Engineer: The target is a gene transfer agent family protein from Aurantimonadaceae: MNPVRQFFGDAERDFALSETLVVEIERKAGVGIGSFWKRLMSGDYFLADPFEVVRLALVGGGTDPQEAKALVETYARPRPVQETVLLALEILGTFLVGVDSEEAGA

The starting binder is a nanobody: EVQLQASGGGLVQPGGSLRLSCAASGITFITLFTSWYRQAPGKQREVVATIFSLGTEVYQDSVEGRFTISRDMAKNTVYLQMNSLKPEDTAVYFCNAHVLSPNGDEYWGQGTQVTVSS

A model of the two together, with the target as the first chain:
């Protein structure tokens, strides 16, 4: 899986999700990852949702967990939340798009 | 209302190139990602390439290095540059867009035929 690489805060950062990190997102959110992604796309997310995706994806991209938390607190939380939602959707999308290739037509 | 218009298909020899275009009109929400799919006769439709709102590109393994997805924001158009074409690339190609909307809306363009044959 190629990581998402985006400028975040003061540097280019790698964002990546693994199956283990996706399961962690599901556990914290209380819903399956498909439903979670849909609520982000529809605007029905909880405030924590986009921030937790970005934090966990920084860890999955190689950032130390304490540093990932600090980066989100410093550079994401003070900004309009939609900026973080778009990043979270992109990260999740790279994991999810094409997963349901059997959903042909209709 | 929302319409995606795919074009640029045709007949080409192996090793040749084509560029597909997907022009969007009527979109009033943020586009989250646009994908090119293809469907060969008797096969399921499969995703070939996707470009996300922040610019990340994802490719099917069989086309990576040969196909490039890109976009022109001013023309509201997404492109698929297909180089080094092979007979197995023969298919109807479709574009698909997902938008940030209350219903998670998705839109499909009509197909454009790509045929790679000597």
């Amino acid at each position: 899986m190629n990581p998402v690489r985006q400028f975040f805060g003061d540097a280019e950062r790698d964002f990546a999700l693994s199956e283990t990190l996706v399961v962690e997102i599901e556990r914290k959110a209380g819903v399956g990852i498909g439903s979670f992604w849909k609520r982000l796309m529809s605007g029905d997310y909880f405030l924590a949702d986009p921030f937790e995706v970005v934090r966990l994806a920084l860890v999955g991209g190689g950032t130390d967990p304490q540093e990932a938390k600090a980066l989100v607190e410093t550079y994401a939380r003070p900004r309009p939340v939609q900026e973080t939602v778009l990043l979270a959707l992109e990260i999740l999308g790279t994991f999810l798009v094409g997963v349901d290739s059997e959903e042909a037509g209709a | 209302e929302v319409q995606l218009q795919a074009s640029g298909g045709g007949l080409v020899q192996p090793g040749g190139s084509l560029r597909l275009s997907c022009a969007a009109s009527g979109i009033t929400f943020i586009t989250l990602f646009t994908s090119w799919y293809r469907q060969a006769p008797g096969k399921q439709r499969e995703v070939v390439a996707t470009i996300f709102s922040l610019g990340t590109e994802v490719y099917q393994d069989s086309v990576e290095g040969r196909f490039t997805i890109s976009r022109d924001m001013a023309k509201n158009t997404v492109y698929l540059q297909m180089n080094s074409l092979k007979p197995e690339d023969t298919a109807v190609y479709f574009c698909n867009a997902h938008v940030l909307s209350p219903n998670g809306d998705e839109y499909w363009g009509q197909g454009t035929q790509v045929t790679v044959s000597s």

How does it sit?

Analyst: All structures and binding effects here are predicted rather than measured. Numbering is sequential along each chain, with no antibody scheme. In the binder's CDR2 loop, F52 lies against target helix residues E90, G93 and T94 and nearby V97, while L54 and T56 hydrogen-bond to E90. In CDR1, L32 meets target M41 and L89, and F33 meets W37 and V97. In CDR3, L100 rests on target M41, and S101 forms a backbone-to-backbone hydrogen bond with it. Framework residues V47 and V58 touch target G98 and T94, respectively.

Engineer: What happens when the binder takes F52L and L100R?

Analyst: Predicted affinity decreases sharply. The pair replaces an aromatic ring against the target helix and puts a charge beside nonpolar target M41. No reliable pose emerges, and this step cannot separate the two effects.

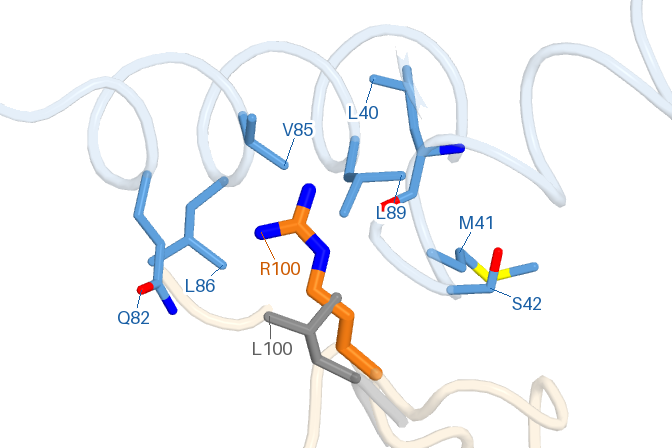
L100R is overlaid on the earlier pose near target M41 and Q82, with the old side chain gray, the new one orange and target residues blue. Each close-up shows one of several predicted models, with close polar atoms joined by dashes; only those that persist from model to model count as bonds in the text.

Engineer: What about F33H?

Analyst: It underperforms the incumbent, our best design so far, in silico. Histidine keeps target W37 but loses V97, and binder S101 loses its backbone bond. The smaller, more polar ring probably suits this hydrophobic patch less well.

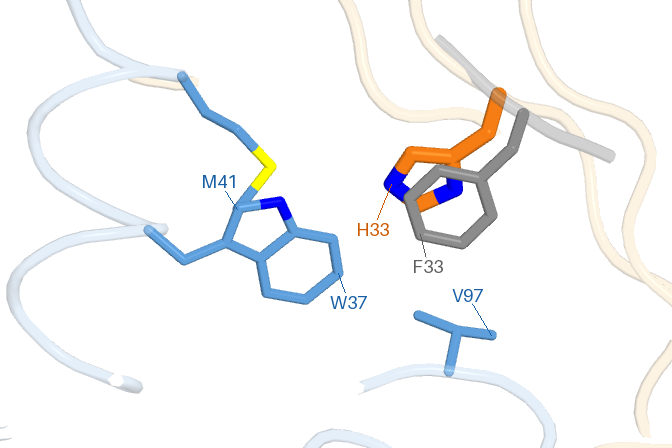
F33H is shown with target W37, M41 and V97.

Engineer: And F52W?

Analyst: It is predicted to diminish binding greatly, leaving no dependable pose. Phenylalanine lies over target G93, where the lack of a side chain lets a ring approach the helix closely. Tryptophan may be the wrong size or shape for that space.

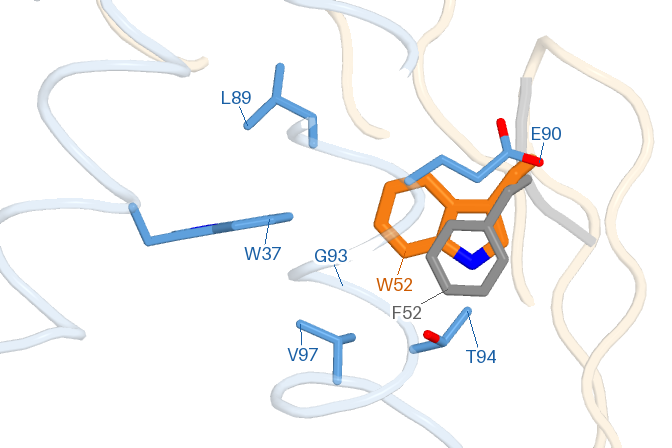
F52W appears beside target E90, G93, T94 and V97.

Engineer: How does F52K fare?

Analyst: Predicted affinity drops steeply. Lysine could in principle pair with target E90, but no credible pose supports that. Together with the tryptophan result, this suggests the site prefers a flat, nonpolar ring of phenylalanine's size.

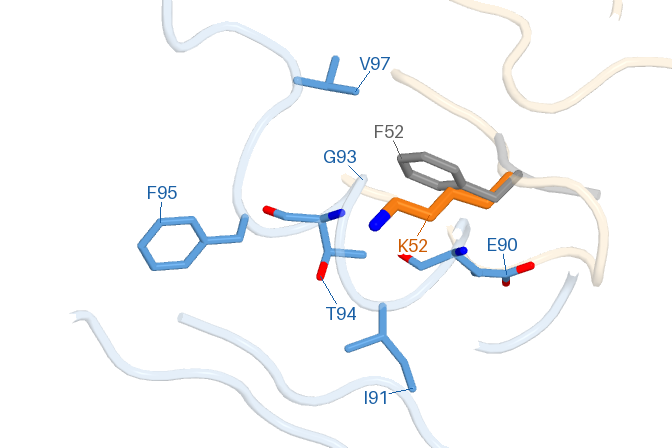
F52K is overlaid on the earlier pose near target E90, G93 and T94.

Engineer: What do L54N and P102Q do together?

Analyst: They are expected to reduce affinity substantially, and the pose becomes uncertain. Binder L54 sits against target Q6, L87 and E90, whereas P102 only grazes target S42. Lost leucine packing is a plausible cause, though neither mutation is isolated.

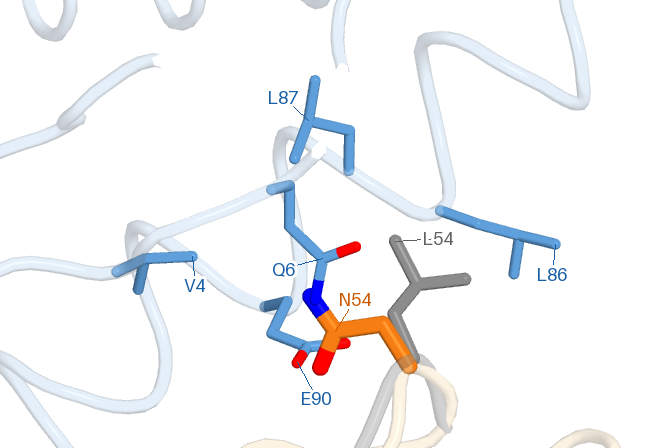
L54N is overlaid on the earlier pose beside target Q6, L87 and E90.

Engineer: What about V99L?

Analyst: Predicted affinity is essentially unchanged, so the incumbent stays. Valine only brushes target M41, and leucine finds no consistent partner. Binder S101's backbone bond disappears, so losing that bond is apparently not always costly.

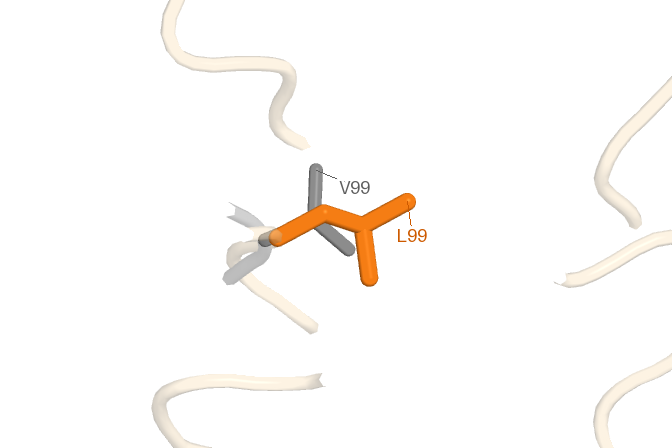
V99L is shown with no target residue close enough to draw.

Engineer: And G55K with T56N?

Analyst: That pair underperforms badly in silico, with no trustworthy pose. In the incumbent, T56 bonds to target E90 through both backbone and side chain, while G55 hardly reaches it. Asparagine may upset those bonds, or the loop may need glycine's flexibility.

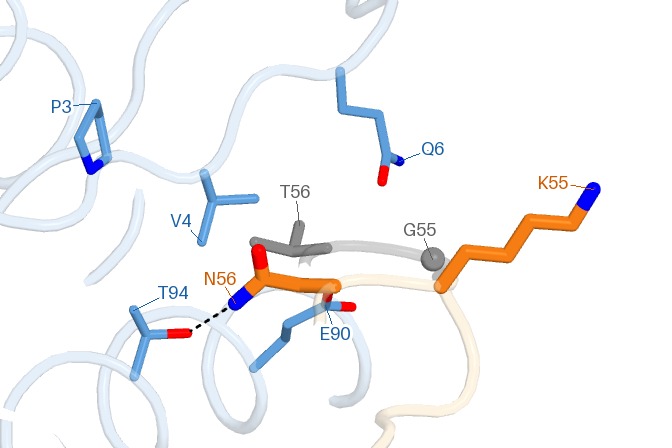
G55K and T56N are shown near target V4, Q6 and E90.

Engineer: How does L54I compare?

Analyst: Predicted affinity decreases greatly, and the binder's placement is unresolved. Isoleucine is as hydrophobic as leucine but branches closer to the backbone, which here bonds to target Q6 and E90. Shape therefore seems to matter at this position.

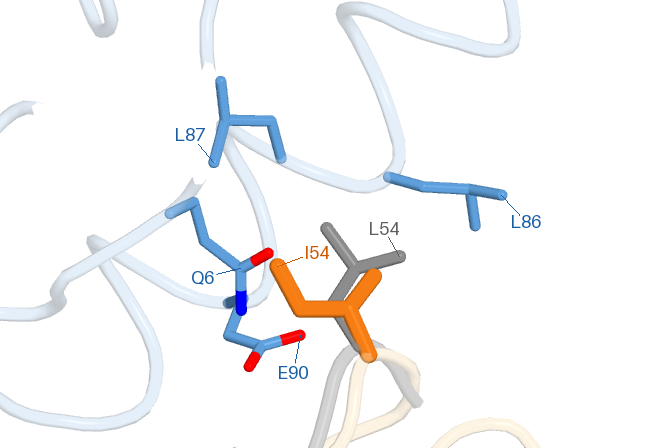
L54I is overlaid on the earlier pose near target Q6, L87 and E90.

Engineer: What does L100R do alone?

Analyst: It is predicted to diminish binding severely. Arginine leaves target M41 and hydrogen-bonds to Q82. Binder F33 picks up M41, but both F33 and F52 lose target V97, and S101's bond goes. The new polar contact seems a poor trade for that packing. This mutation could account for the first step's result, leaving F52L's own effect unknown.

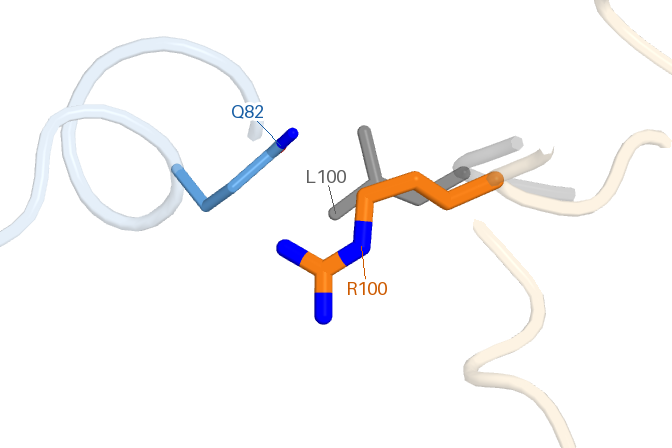
L100R is shown by target Q82, with the old binder overlaid on the new pose.

Engineer: And L100P?

Analyst: It underperforms in silico. Proline gives up target M41 and only skims Q82, while binder F33 loses target V97 and S101 loses its bond. Its short, rigid ring may both remove packing and bend the loop.

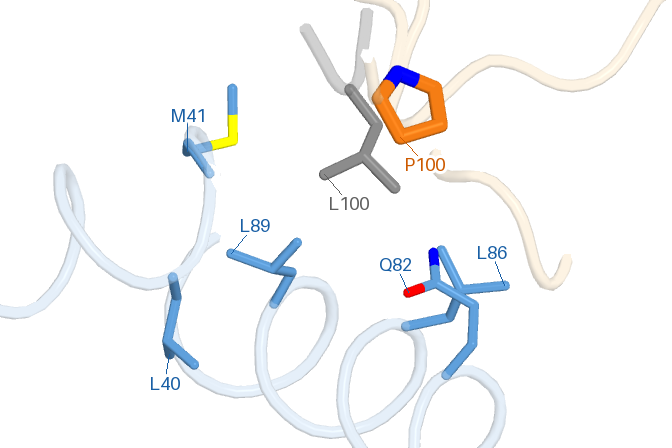
L100P appears with target M41, Q82 and L89.

Engineer: And L100Y?

Analyst: Predicted affinity increases, making this the new incumbent. Tyrosine keeps target M41 and adds G43, Q82, V85 and L89. Its broad ring probably covers this largely nonpolar surface better than leucine, without arginine's charge or proline's backbone constraint.

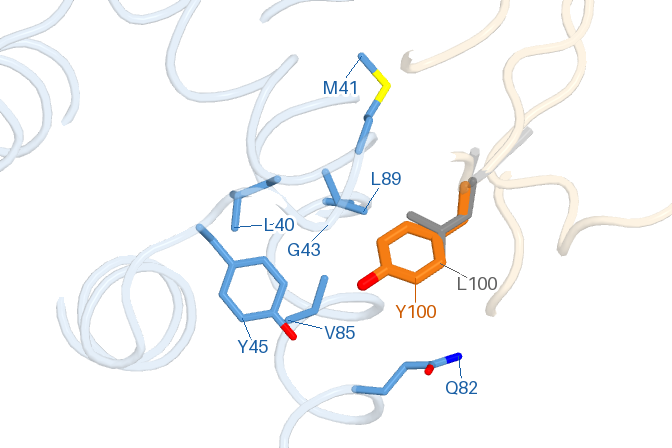
L100Y is shown among target M41, G43, Q82, V85 and L89.

Engineer: With Y100 in place, what does S53V do?

Analyst: It is predicted to boost binding and is carried forward. Valine, like serine, scarcely contacts target E90, but binder G55 gains a backbone hydrogen bond to that residue. The benefit may be indirect, with the branched side chain steadying CDR2.

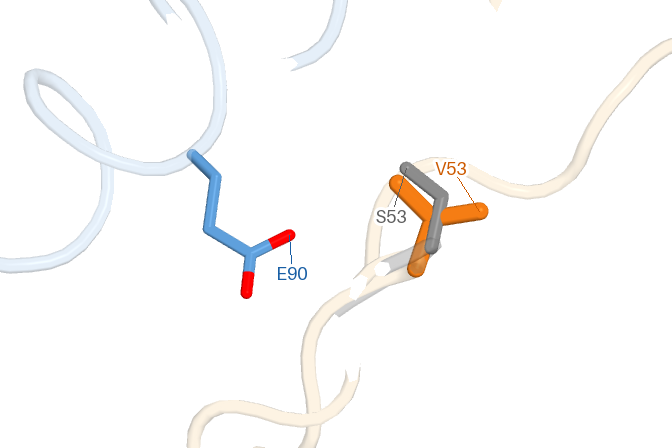
S53V is shown beside target E90.

Engineer: What about H98Q?

Analyst: It performs about level with the incumbent in silico and is not kept. Glutamine rests against target M41 just as histidine does, so that contact does not appear to require a ring.

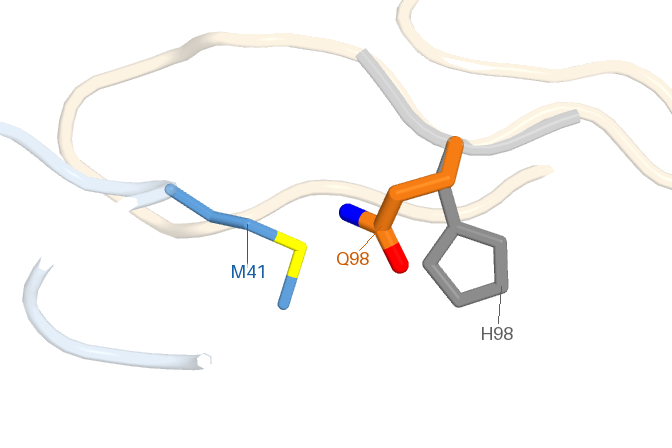
H98Q appears next to target M41.

Engineer: How do L54Y and T56R fare?

Analyst: They are expected to reduce affinity drastically, and no convincing pose remains. Both original residues bond to target E90, and bulkier replacements may crowd that arrangement, despite arginine's complementary charge. Either mutation could be responsible.

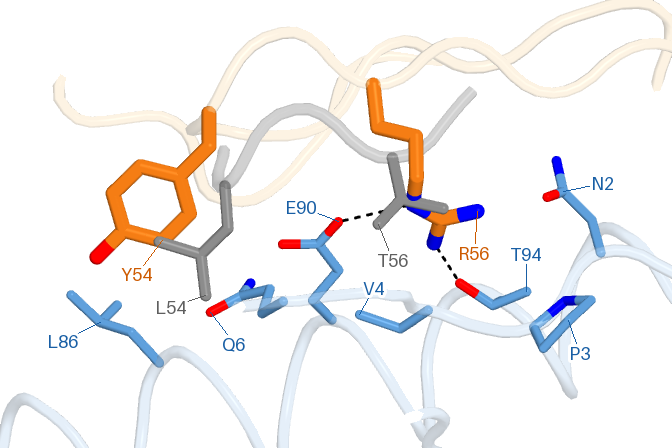
L54Y and T56R are shown near target V4, Q6, E90 and T94.

Engineer: And L54Q with Y100L?

Analyst: Predicted affinity falls far below the incumbent's, with no reliable pose to inspect. Y100L undoes the earlier gain from tyrosine, while L54Q puts a polar group where leucine meets target L87. Both may contribute.

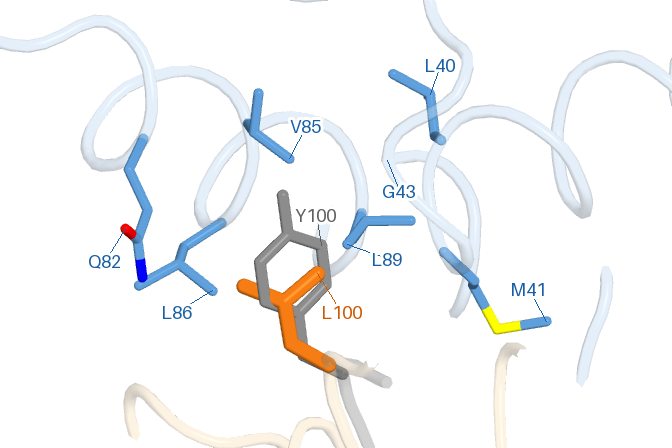
Y100L is shown with target M41, Q82, V85 and L89.

Engineer: What happens with H98Q and G104N together?

Analyst: The pair outperforms the incumbent in silico, and both mutations are kept. Where glycine only grazes target S42, N104 hydrogen-bonds to its backbone and leans on target K38. Binder Q98 retains target M41, though Y100 loses target Q82. Since H98Q alone is neutral, G104N probably drives the gain, possibly with help from Q98.

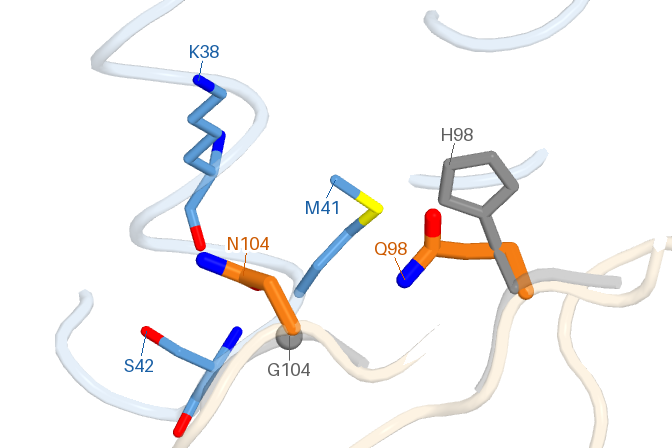
G104N and H98Q appear with target K38, M41 and S42.

Engineer: What about S101F?

Analyst: It is predicted to diminish binding greatly, so serine stays. Phenylalanine keeps the backbone bond to target M41 and adds packing against S42 and G43. Binder T56 gains target T94, Y100 trades target G43 for L86, and N104 loses target K38. The ring may displace its neighbors, but the contacts do not explain so large a drop.

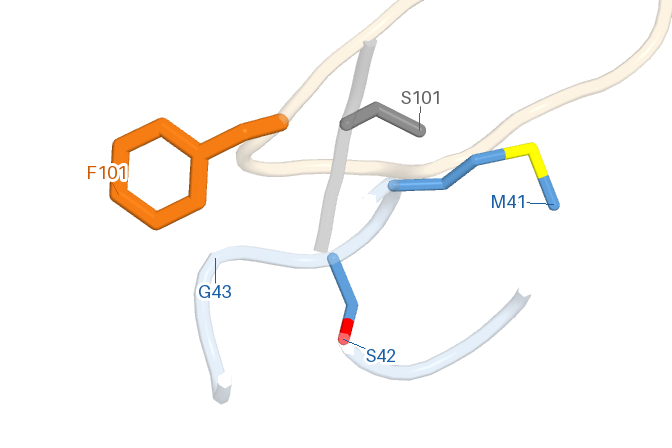
S101F is shown beside target M41, S42 and G43.

Engineer: Which design comes out best overall?

Analyst: The one carrying S53V, H98Q, L100Y and G104N, which far outperforms the start in silico and has a confidently predicted interface: EVQLQASGGGLVQPGGSLRLSCAASGITFITLFTSWYRQAPGKQREVVATIFVLGTEVYQDSVEGRFTISRDMAKNTVYLQMNSLKPEDTAVYFCNAQVYSPNNDEYWGQGTQVTVSS

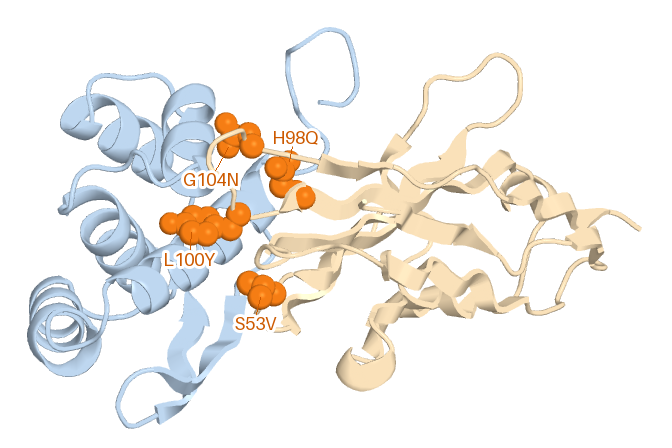
The final complex shows the target in pale blue and the binder in pale orange, with side chains that differ from the start as orange spheres.

Engineer: So what does this target want from a binder?

Analyst: The predictions favor a closely fitted CDR2, with phenylalanine at 52 over target G93, leucine at 54, and hydrogen bonds from L54, G55 and T56 converging on target E90. Valine at 53 seems to support that arrangement. They also favor aromatic cover of nonpolar surfaces, with binder F33 on target W37 and V97, and binder Y100 across target M41, V85 and L89. Nearby, they prefer a small serine at 101 and an asparagine at 104 that reaches the backbone of target S42, while 98 accepts histidine or glutamine.

They argue against tryptophan or lysine at 52, even the conservative isoleucine at 54, histidine at 33, arginine or proline at 100, and phenylalanine at 101. Replacing G55 or T56 looks risky too, although that evidence comes only from paired mutations. Added contacts seem to help most when the existing packing and the bonds to target E90 stay intact.